Client: What surface does this antibody Fv cover?

Consultant: It covers a patch of strands and loops on a TfoX/Sxy family protein from Undibacterium, where aromatic and other hydrophobic side chains lie alongside several lysines. The structures are modeled, so every effect on binding is a prediction rather than a measurement.

Client: Here is the target: MATDISFVEFIVDQCRHAGAVRYKKMFGEYALYCDDRVVAFLCDNQFFLKPHPQLKAMLDSVNEAPPYPGAKNYYLLSDELDQPQQLVALIRQAATLFPATKPKVSKRANKSDSK

And the starting Fv: VH: EVQLLESGGGLVQPGGSLRLSCAASGFDISESFMTWVRQAPGKGLEWVSSILGIVDAIYYADSVKGRFTISRDNSKNTLYLQMNSLRAEDTAVYYCAKFPIDSDDPDDEDLWGRGTLVTVSS VL: DIQMTQSPSSLSASVGDRVTITCRASQSVGDFLNWYQQKPGKAPKLLIYAASRLQSGVPSRFSGSGSGTDFTLTISSLQPEDFATYYCQQNSPSSMTFGQGTKLEIK

Folding the sequences together gives this model.
């Protein structure tokens, strides 16, 4: 189980206008941040949006699945990934709903899309 | 200084309870992969429980499921292990550890506490 | 549950010897495999991660190889400070299972 960096870069490109988008690698998968909030996980080349009732209300249909074995259900996105305006709206809203985490500066800047 | 410091070990009777604490300094446990590992006297290392902080996922070894609870208080930067229904085979030095999560980051290193001894004996 | 089986359980060797320790997983772990060193009375220390990558500050005489189910830790020229017990470990967030350990004694 792993996520290809090409999928991660595709997602970052699709949602770059949502805010300060960055990612962190973890056990071969990725956490996606917007404005220093964790908004999603990229696992097994799939996109798992962090669950919240206000985000659920923005989706036409909700597919729930855990990003990791034993984790709670997240919203597994599919068609939304090809619609940048919808994805940006979801990510921007998620960044307002979840608590900020402390920013981290990577020594390997080529793994981050931030300036 | 970057360190982990365990406390709360001691002597307890079988069936009793004990809570271990692990105070972290020099880094933030809220997004870290925090783990309890134990070692019985003269025996090998045994994984006990982990919390993957960034996804809020908690895992237990089969030997402790239902008896032990891992938790944390991010405002105190402290990890906990609540141990209930203790048995003689739970006797061990308990280590708190931070394990690396990013295989591509050479600065993502393991960090271990000194351990705290738990003895379960009549 | 994945089982991690190390071989041998113990060995004795002389300074300068080449030492090889093996680890077998009961099912594939890819390259998510760590090696640790533990000296008496001390906490463990990570040596090798991702099966073959040397942790910062670890001497180059240590190396790891393998993938899937079969893994090897090699010390190319044993030094007196390498007296320790060595553990392999599955590096999965849902199961951080250790091998039973290999005790290395220096003659």
């Amino acid at each position: 189980m792993a996520t290809d960096i090409s999928f991660v870069e595709f997602i970052v490109d699709q949602c770059r206008h949502a805010g300060a988008v960055r990612y962190k690698k973890m056990f071969g998968e990725y956490a996606l941040y917007c404005d220093d909030r964790v908004v999603a996980f990229l696992c097994d080349n799939q996109f798992f949006l962090k669950p919240h009732p206000q985000l659920k209300a923005m989706l036409d249909s909700v597919n729930e699945a855990p990003p990791y074995p034993g984790a709670k259900n997240y919203y597994l996105l599919s068609d939304e990934l090809d619609q940048p305006q919808q994805l940006v709206a979801l990510i921007r809203q998620a960044a307002t709903l979840f608590p900020a985490t402390k920013p981290k500066v990577s020594k390997r800047a080529n793994k981050s899309d931030s300036k | 200084e970057v360190q982990l410091l365990e406390s709360g070990g001691g002597l307890v009777q079988p069936g009793g309870s004990l809570r271990l604490s692990c105070a972290a300094s020099g880094f933030d446990i809220s997004e870290s992969f925090m783990t309890w590992v134990r070692q019985a006297p003269g025996k090998g290392l045994e994984w006990v429980s982990s919390i993957l902080g960034i996804v809020d996922a908690i895992y237990y070894a089969d030997s402790v499921k239902g008896r032990f609870t891992i938790s944390r208080d991010n405002s105190k930067n402290t990890l906990y292990l609540q141990m209930n229904s203790l048995r003689a085979e739970d006797t061990a030095v308990y280590y708190c550890a931070k394990f690396p999560i990013d295989s591509d980051d050479p600065d993502d290193e393991d960090l271990w506490g000194r351990g705290t001894l738990v003895t379960v004996s009549s | 549950d994945i089982q991690m089986t190390q071989s041998p359980s113990s060995l004795s060797a002389s300074v300068g010897d080449r030492v090889t320790i093996t680890c077998r997983a009961s099912q594939s772990v890819g390259d998510f495999l760590n090696w640790y060193q533990q000296k008496p009375g001390k906490a463990p220390k990570l040596l090798i991660y991702a099966a073959s990558r040397l942790q910062s500050g670890v001497p180059s005489r240590f190396s790891g190889s393998g993938s899937g189910t079969d893994f090897t830790l090699t010390i190319s020229s044993l030094q007196p400070e390498d007296f320790a017990t060595y553990y392999c470990q599955q590096n999965s967030p849902s199961s951080m299972t250790f091998g039973q350990g290999t005790k290395l004694e220096i003659k």

Consultant: Numbering is sequential along each chain. Antibody residues carry VH or VL; all others belong to the target. Each mutant is compared with the parent sequence, the best design so far.

Client: VH Asp28 rests against Lys102, and VH Val55 against Phe41 and Tyr68. What about VH Asp28 to Ser with VH Val55 to His?

Consultant: That mutant is expected to be a weaker binder. The serine loses Lys102, while the histidine adds Ala71, Tyr74 and a hydrogen bond to Tyr68. Burying a polar ring may cost more than those contacts repay, though either mutation could be responsible.

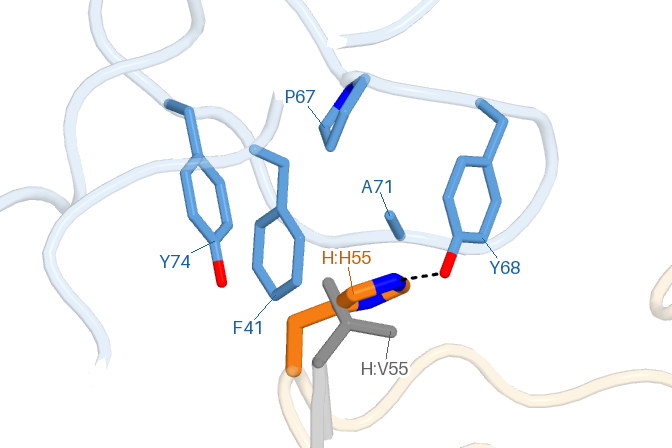
VH Val55 to His beside Phe41, Tyr68 and Tyr74, with the old side chain gray, the new one orange and target residues blue. The close-ups each come from a single predicted structure, whose polar contacts are dashed; the description keeps to bonds found in a majority of the models.

Client: And VH Pro106 to Glu with VL Asn91 to Tyr? The proline grazes Arg108; the asparagine meets Phe27.

Consultant: Predicted binding is about the same, so the parent sequence stays. The tyrosine still meets Phe27 and the glutamate finds no steady partner, suggesting little gained.

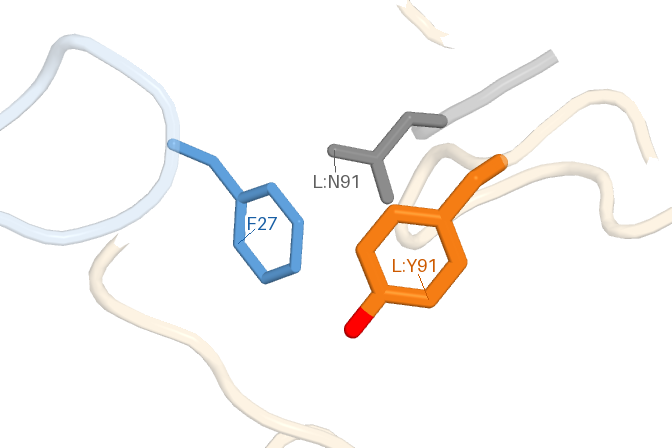
VL Asn91 to Tyr beside Phe27.

Client: Suppose VH Pro106 to Glu comes with VH Ile101 to Glu. That isoleucine touches Met26 and Phe27, with a backbone hydrogen bond to the latter.

Consultant: This is expected to be an equally good binder. VH Glu101 keeps those contacts and adds a salt bridge to Lys24, but VH Asp102 leaves Lys25. The cost of stripping water from the charge may offset the bridge.

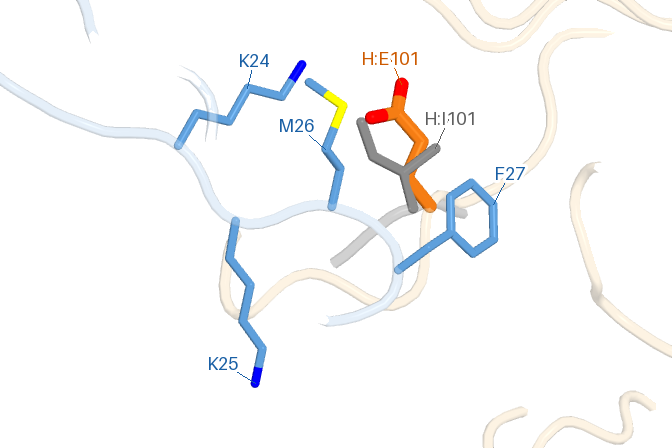
VH Ile101 to Glu near Lys24, Met26 and Phe27.

Client: VH Leu52 lies against Tyr68, and VH Ser103 brushes Lys25. How about VH Leu52 to Trp and VH Ser103 to Arg?

Consultant: No real change in binding is predicted. The tryptophan also reaches Met26 and Phe27, and the arginine holds nothing. Elsewhere VH Asp28 and VH Glu31 lose some packing, so gains and losses may cancel.

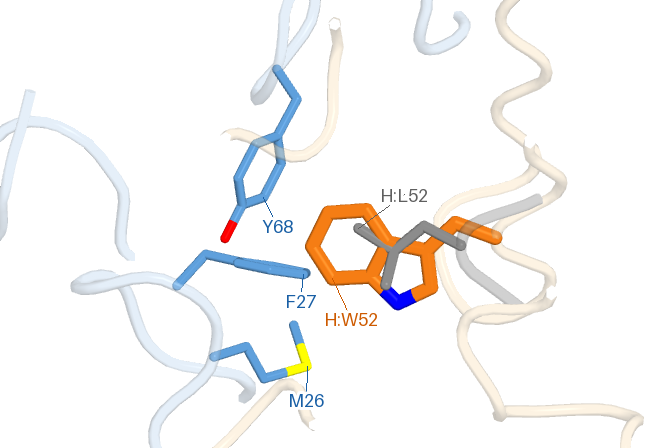
VH Leu52 to Trp with Met26, Phe27 and Tyr68.

Client: What of VH Leu52 to Arg, plus VH Pro100 to Met, where the proline skims Phe27?

Consultant: A much weaker binder is expected. No reliable pose emerges, so contacts cannot explain it. Charge beside a hydrophobic patch, or losing the proline's rigidity, might be the cause.

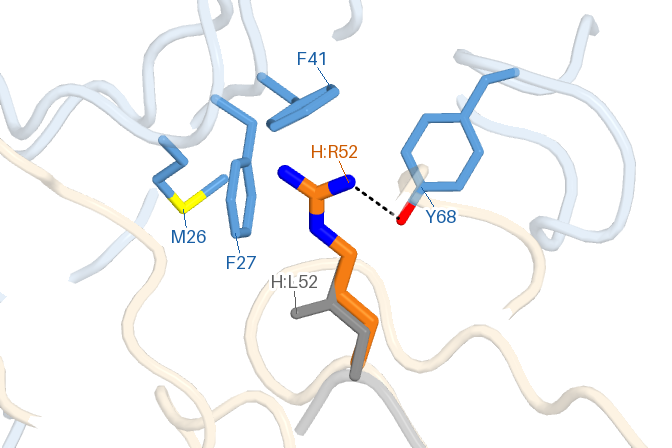
VH Leu52 to Arg with Met26, Phe27, Phe41 and Tyr68.

Client: Take VH Ile101 to Phe, beside Met26 and Phe27, with VL Pro93 to Tyr. That proline touches Phe27 and Tyr68.

Consultant: The mutant is expected to be a weaker binder. The old contacts persist, the phenylalanine adding Lys24 and the tyrosine Pro69, so no lost contact accounts for it. One or both rings may be too bulky.

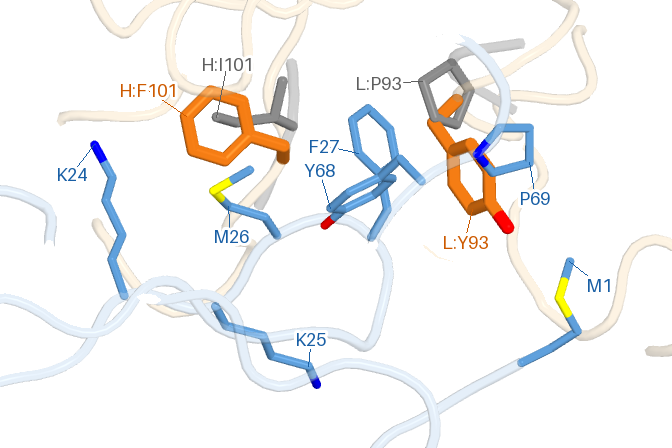
VH Ile101 to Phe and VL Pro93 to Tyr around Met26, Phe27 and Tyr68.

Client: And VH Phe33 to Leu with VH Phe99 to Gly? The first contacts Phe27; the second has no steady target partner.

Consultant: Expect a comparable binder. The leucine still reaches Phe27 and the glycine makes no contact, suggesting that neither ring is essential.

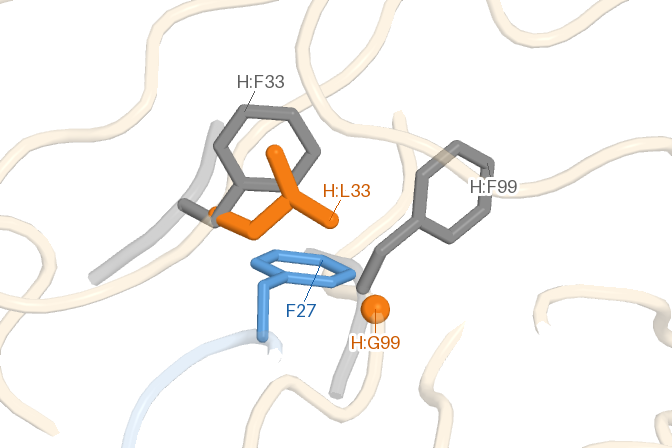
VH Phe33 to Leu and VH Phe99 to Gly with Phe27.

Client: VH Asp104 forms a salt bridge with Lys25. What if VH Asp104 to Tyr accompanies VH Val55 to Arg, by Phe41 and Tyr68?

Consultant: That is expected to be a far weaker binder. The pose shifts, the tyrosine trades Lys25 for Ile5, Tyr23 and Tyr30, and VH Tyr59 loses its hydrogen bond to the Pro69 backbone. The arginine lies against Met26, Phe41 and Tyr68. Both the broken bridge and a charge among hydrophobic groups are plausible costs.

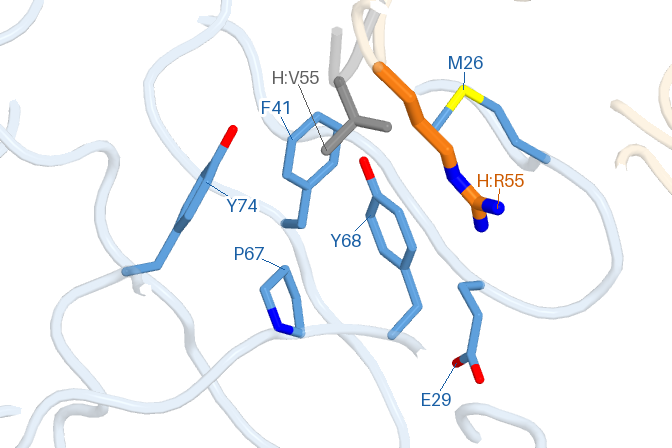
VH Val55 to Arg among Met26, Phe41 and Tyr68.

Client: How about VH Ser32 to Asp with VH Ile101 to Met? The serine has no steady contact, while the isoleucine sits on Met26 and Phe27.

Consultant: This mutant is expected to be a stronger binder and becomes the parent sequence. The aspartate forms a salt bridge with Lys104, and the methionine preserves the packing and backbone hydrogen bond. Charge pairing, a more flexible fit, or both may help.

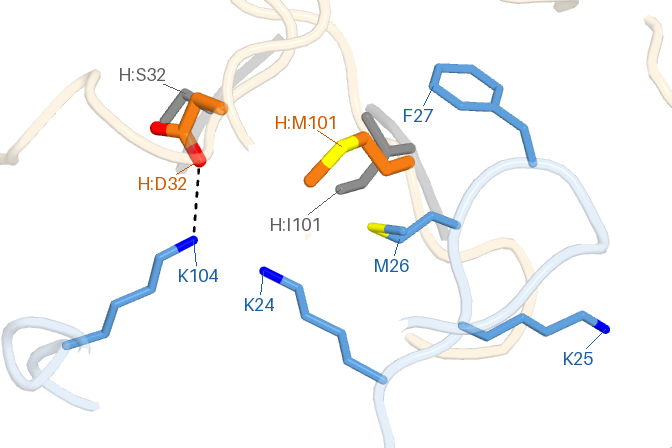
VH Ile101 to Met and VH Ser32 to Asp with Met26, Phe27 and Lys104.

Client: What about VH Asp28 to Tyr, at the Lys102 contact, and VH Leu52 to Glu, at the Tyr68 contact?

Consultant: Together they are expected to make a weaker binder. The tyrosine retains Lys102, but the glutamate swaps Tyr68 for Met26, and VH Ile54 loses Phe41. Negative charge probably suits the lysine's surroundings better than the hydrophobic patch.

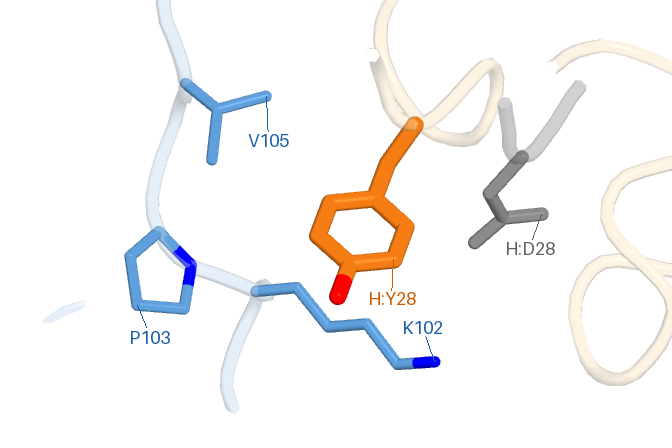
VH Asp28 to Tyr near Lys102, Pro103 and Val105.

Client: VH Ala57 now touches Ala71, and VL Phe32 touches Phe27 and Gly28. What do VH Ala57 to Gly and VL Phe32 to Tyr do?

Consultant: The expectation is a weaker binder. The glycine loses Ala71 and the tyrosine keeps only Phe27. Reduced packing, or a looser loop from the glycine, could explain it.

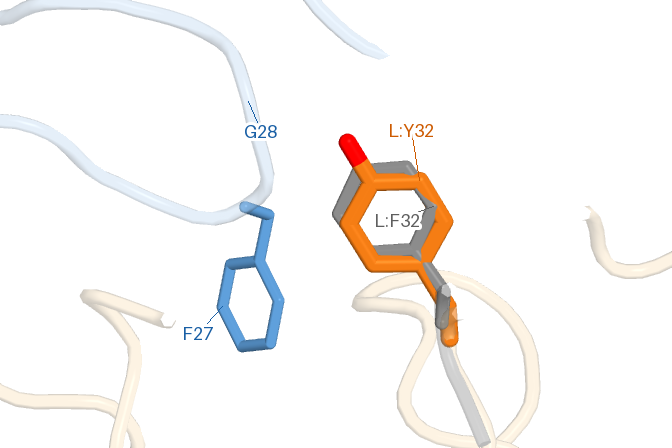
VL Phe32 to Tyr beside Phe27 and Gly28.

Client: Consider VH Glu31 to Asp with VH Val55 to Phe. The glutamate hydrogen-bonds to Tyr33 and Thr101; the valine still meets Phe41 and Tyr68.

Consultant: It is expected to be a weaker binder. The shorter acid loses Tyr33. The phenylalanine adds Met26, Cys43, Pro67 and Ala71, but VH Leu52 and VH Ala57 lose contacts, as though the ring crowds its neighbors.

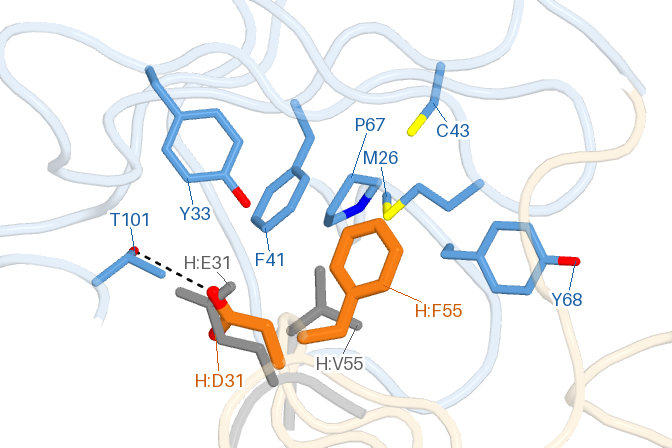
VH Val55 to Phe and VH Glu31 to Asp with Tyr33, Phe41, Tyr68 and Thr101.

Client: And VH Ile54 to Val with VH Glu109 to Leu? The isoleucine nestles against Met26, Val38 and Phe41; the glutamate just reaches Lys107.

Consultant: Here a weaker binder is expected. The valine keeps those partners, the leucine has none, and the bridge from VH Asp32 to Lys104 disappears. That loss or looser hydrophobic filling may matter.

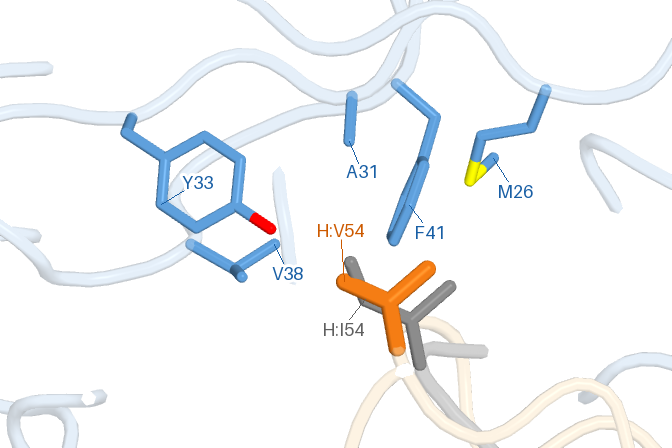
VH Ile54 to Val among Met26, Val38 and Phe41.

Client: VH Ser30 has no steady contact. What about VH Ser30 to Asp with VH Val55 to Ile, at Phe41 and Tyr68?

Consultant: A stronger binder is expected, making this the parent sequence. The isoleucine keeps Phe41 and exchanges Tyr68 for Pro67 and Ala71. The aspartate grazes Lys102, and VH Glu31 gains a salt bridge to Lys24, although VH Leu52 and VH Ile54 shed some packing. Slightly more aliphatic bulk and another acid near the lysines could each contribute.

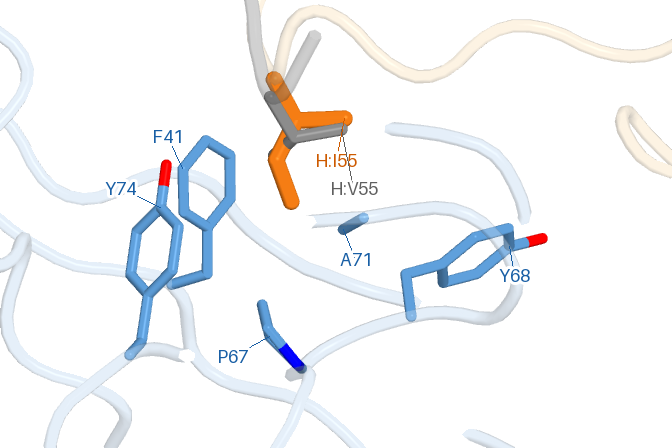
VH Val55 to Ile with Phe41, Pro67, Tyr68 and Ala71.

Client: What of VH Asp28 to Asn, against Lys102, with VH Asp107 to Lys, where there is no steady contact?

Consultant: Predicted binding holds level, so neither is kept. The asparagine retains Lys102 and hydrogen-bonds to the backbones of Pro103 and Lys104, perhaps compensating for its lost charge. The new lysine finds no partner.

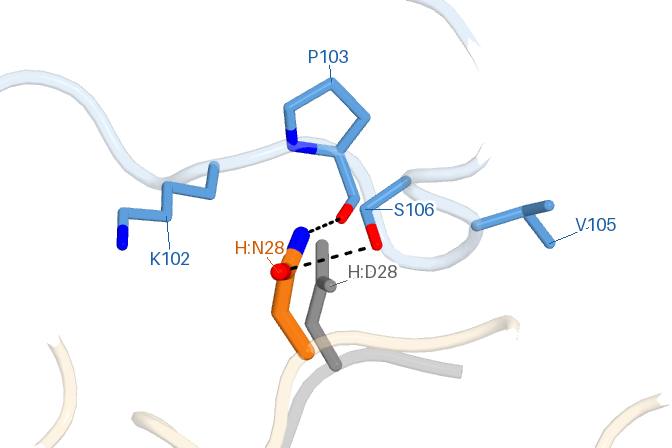
VH Asp28 to Asn near Lys102 and Pro103.

Client: How do VH Ile58 to Tyr and VL Pro93 to Trp fare? The isoleucine brushes Gly70; the proline meets Phe27 and Tyr68.

Consultant: This mutant is expected to be a weaker binder. The tyrosine holds nothing, while the tryptophan adds Glu29 and Pro69. Contacts give no clear cause, but both mutants with an aromatic replacing this proline fall behind, hinting that compactness matters.

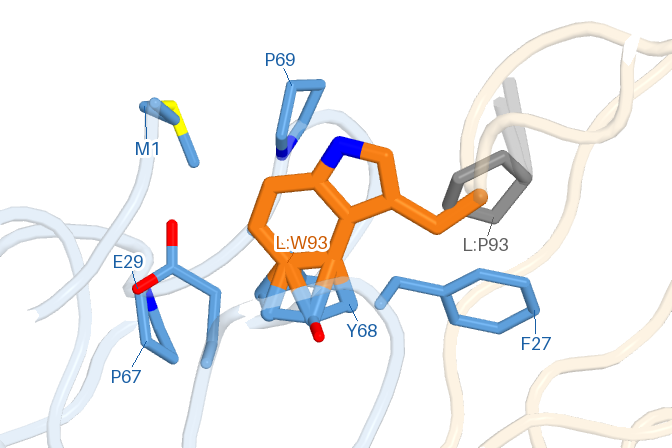
VL Pro93 to Trp with Phe27, Glu29, Tyr68 and Pro69.

Client: And VH Glu31 to Lys with VH Phe33 to Ile? The glutamate engages Lys24, Tyr33 and Thr101, and the phenylalanine Phe27.

Consultant: Expect a much weaker binder. The lysine touches Thr101 and Lys102 but forfeits the glutamate's salt bridge and hydrogen bonds. The isoleucine keeps Phe27, though VH Met101 stops packing against it. Charge reversal seems the likelier cause, since leucine is tolerated at VH position 33.

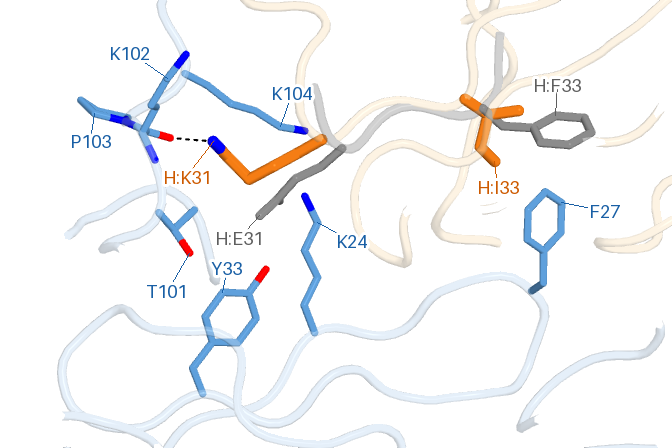
VH Glu31 to Lys and VH Phe33 to Ile with Lys24, Phe27, Tyr33 and Thr101.

Client: Which design is best overall?

Consultant: The one carrying VH Ser30 to Asp, VH Ser32 to Asp, VH Val55 to Ile and VH Ile101 to Met. Its interface is confidently modeled, and it is expected to be a far stronger binder than the start: VH: EVQLLESGGGLVQPGGSLRLSCAASGFDIDEDFMTWVRQAPGKGLEWVSSILGIIDAIYYADSVKGRFTISRDNSKNTLYLQMNSLRAEDTAVYYCAKFPMDSDDPDDEDLWGRGTLVTVSS VL: DIQMTQSPSSLSASVGDRVTITCRASQSVGDFLNWYQQKPGKAPKLLIYAASRLQSGVPSRFSGSGSGTDFTLTISSLQPEDFATYYCQQNSPSSMTFGQGTKLEIK

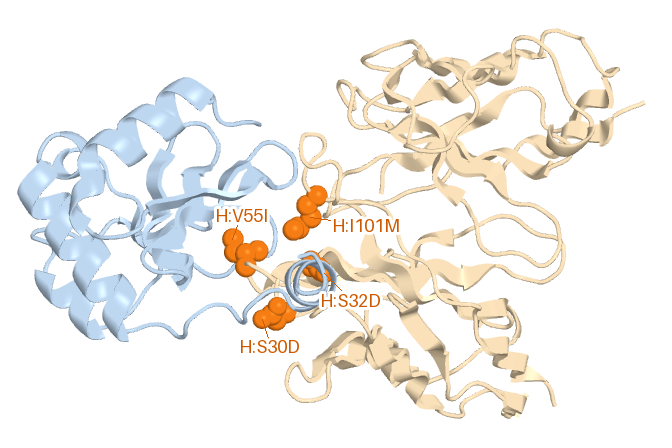
The final complex, with the target pale blue, the binder pale orange and side chains that differ from the start as orange spheres.

Client: So what does this target want from a binder?

Consultant: The predictions favor a moderately sized hydrophobic center with acids around it. VH Ile54 and VH Ile55 cover the patch around Phe41. VH Phe33, VH Met101, VL Phe32 and VL Pro93 surround Phe27. VH Met101 and VH Tyr59 also hydrogen-bond to the target's backbone.

Among the acids, VH Glu31 has the reach for Lys24, Tyr33 and Thr101, and VH Asp104 pairs with Lys25. Aspartates at VH positions 30 and 32 may complement the lysine-rich tail, though neither holds a steady contact in the final model.

Because the mutations come in pairs, individual preferences remain inferences. Still, the predictions argue against charge at VH position 52, rings or arginine at VH position 55, aromatics at VL position 93, and shortening VH Glu31 or reversing its charge. Extra contacts alone do not promise stronger predicted binding.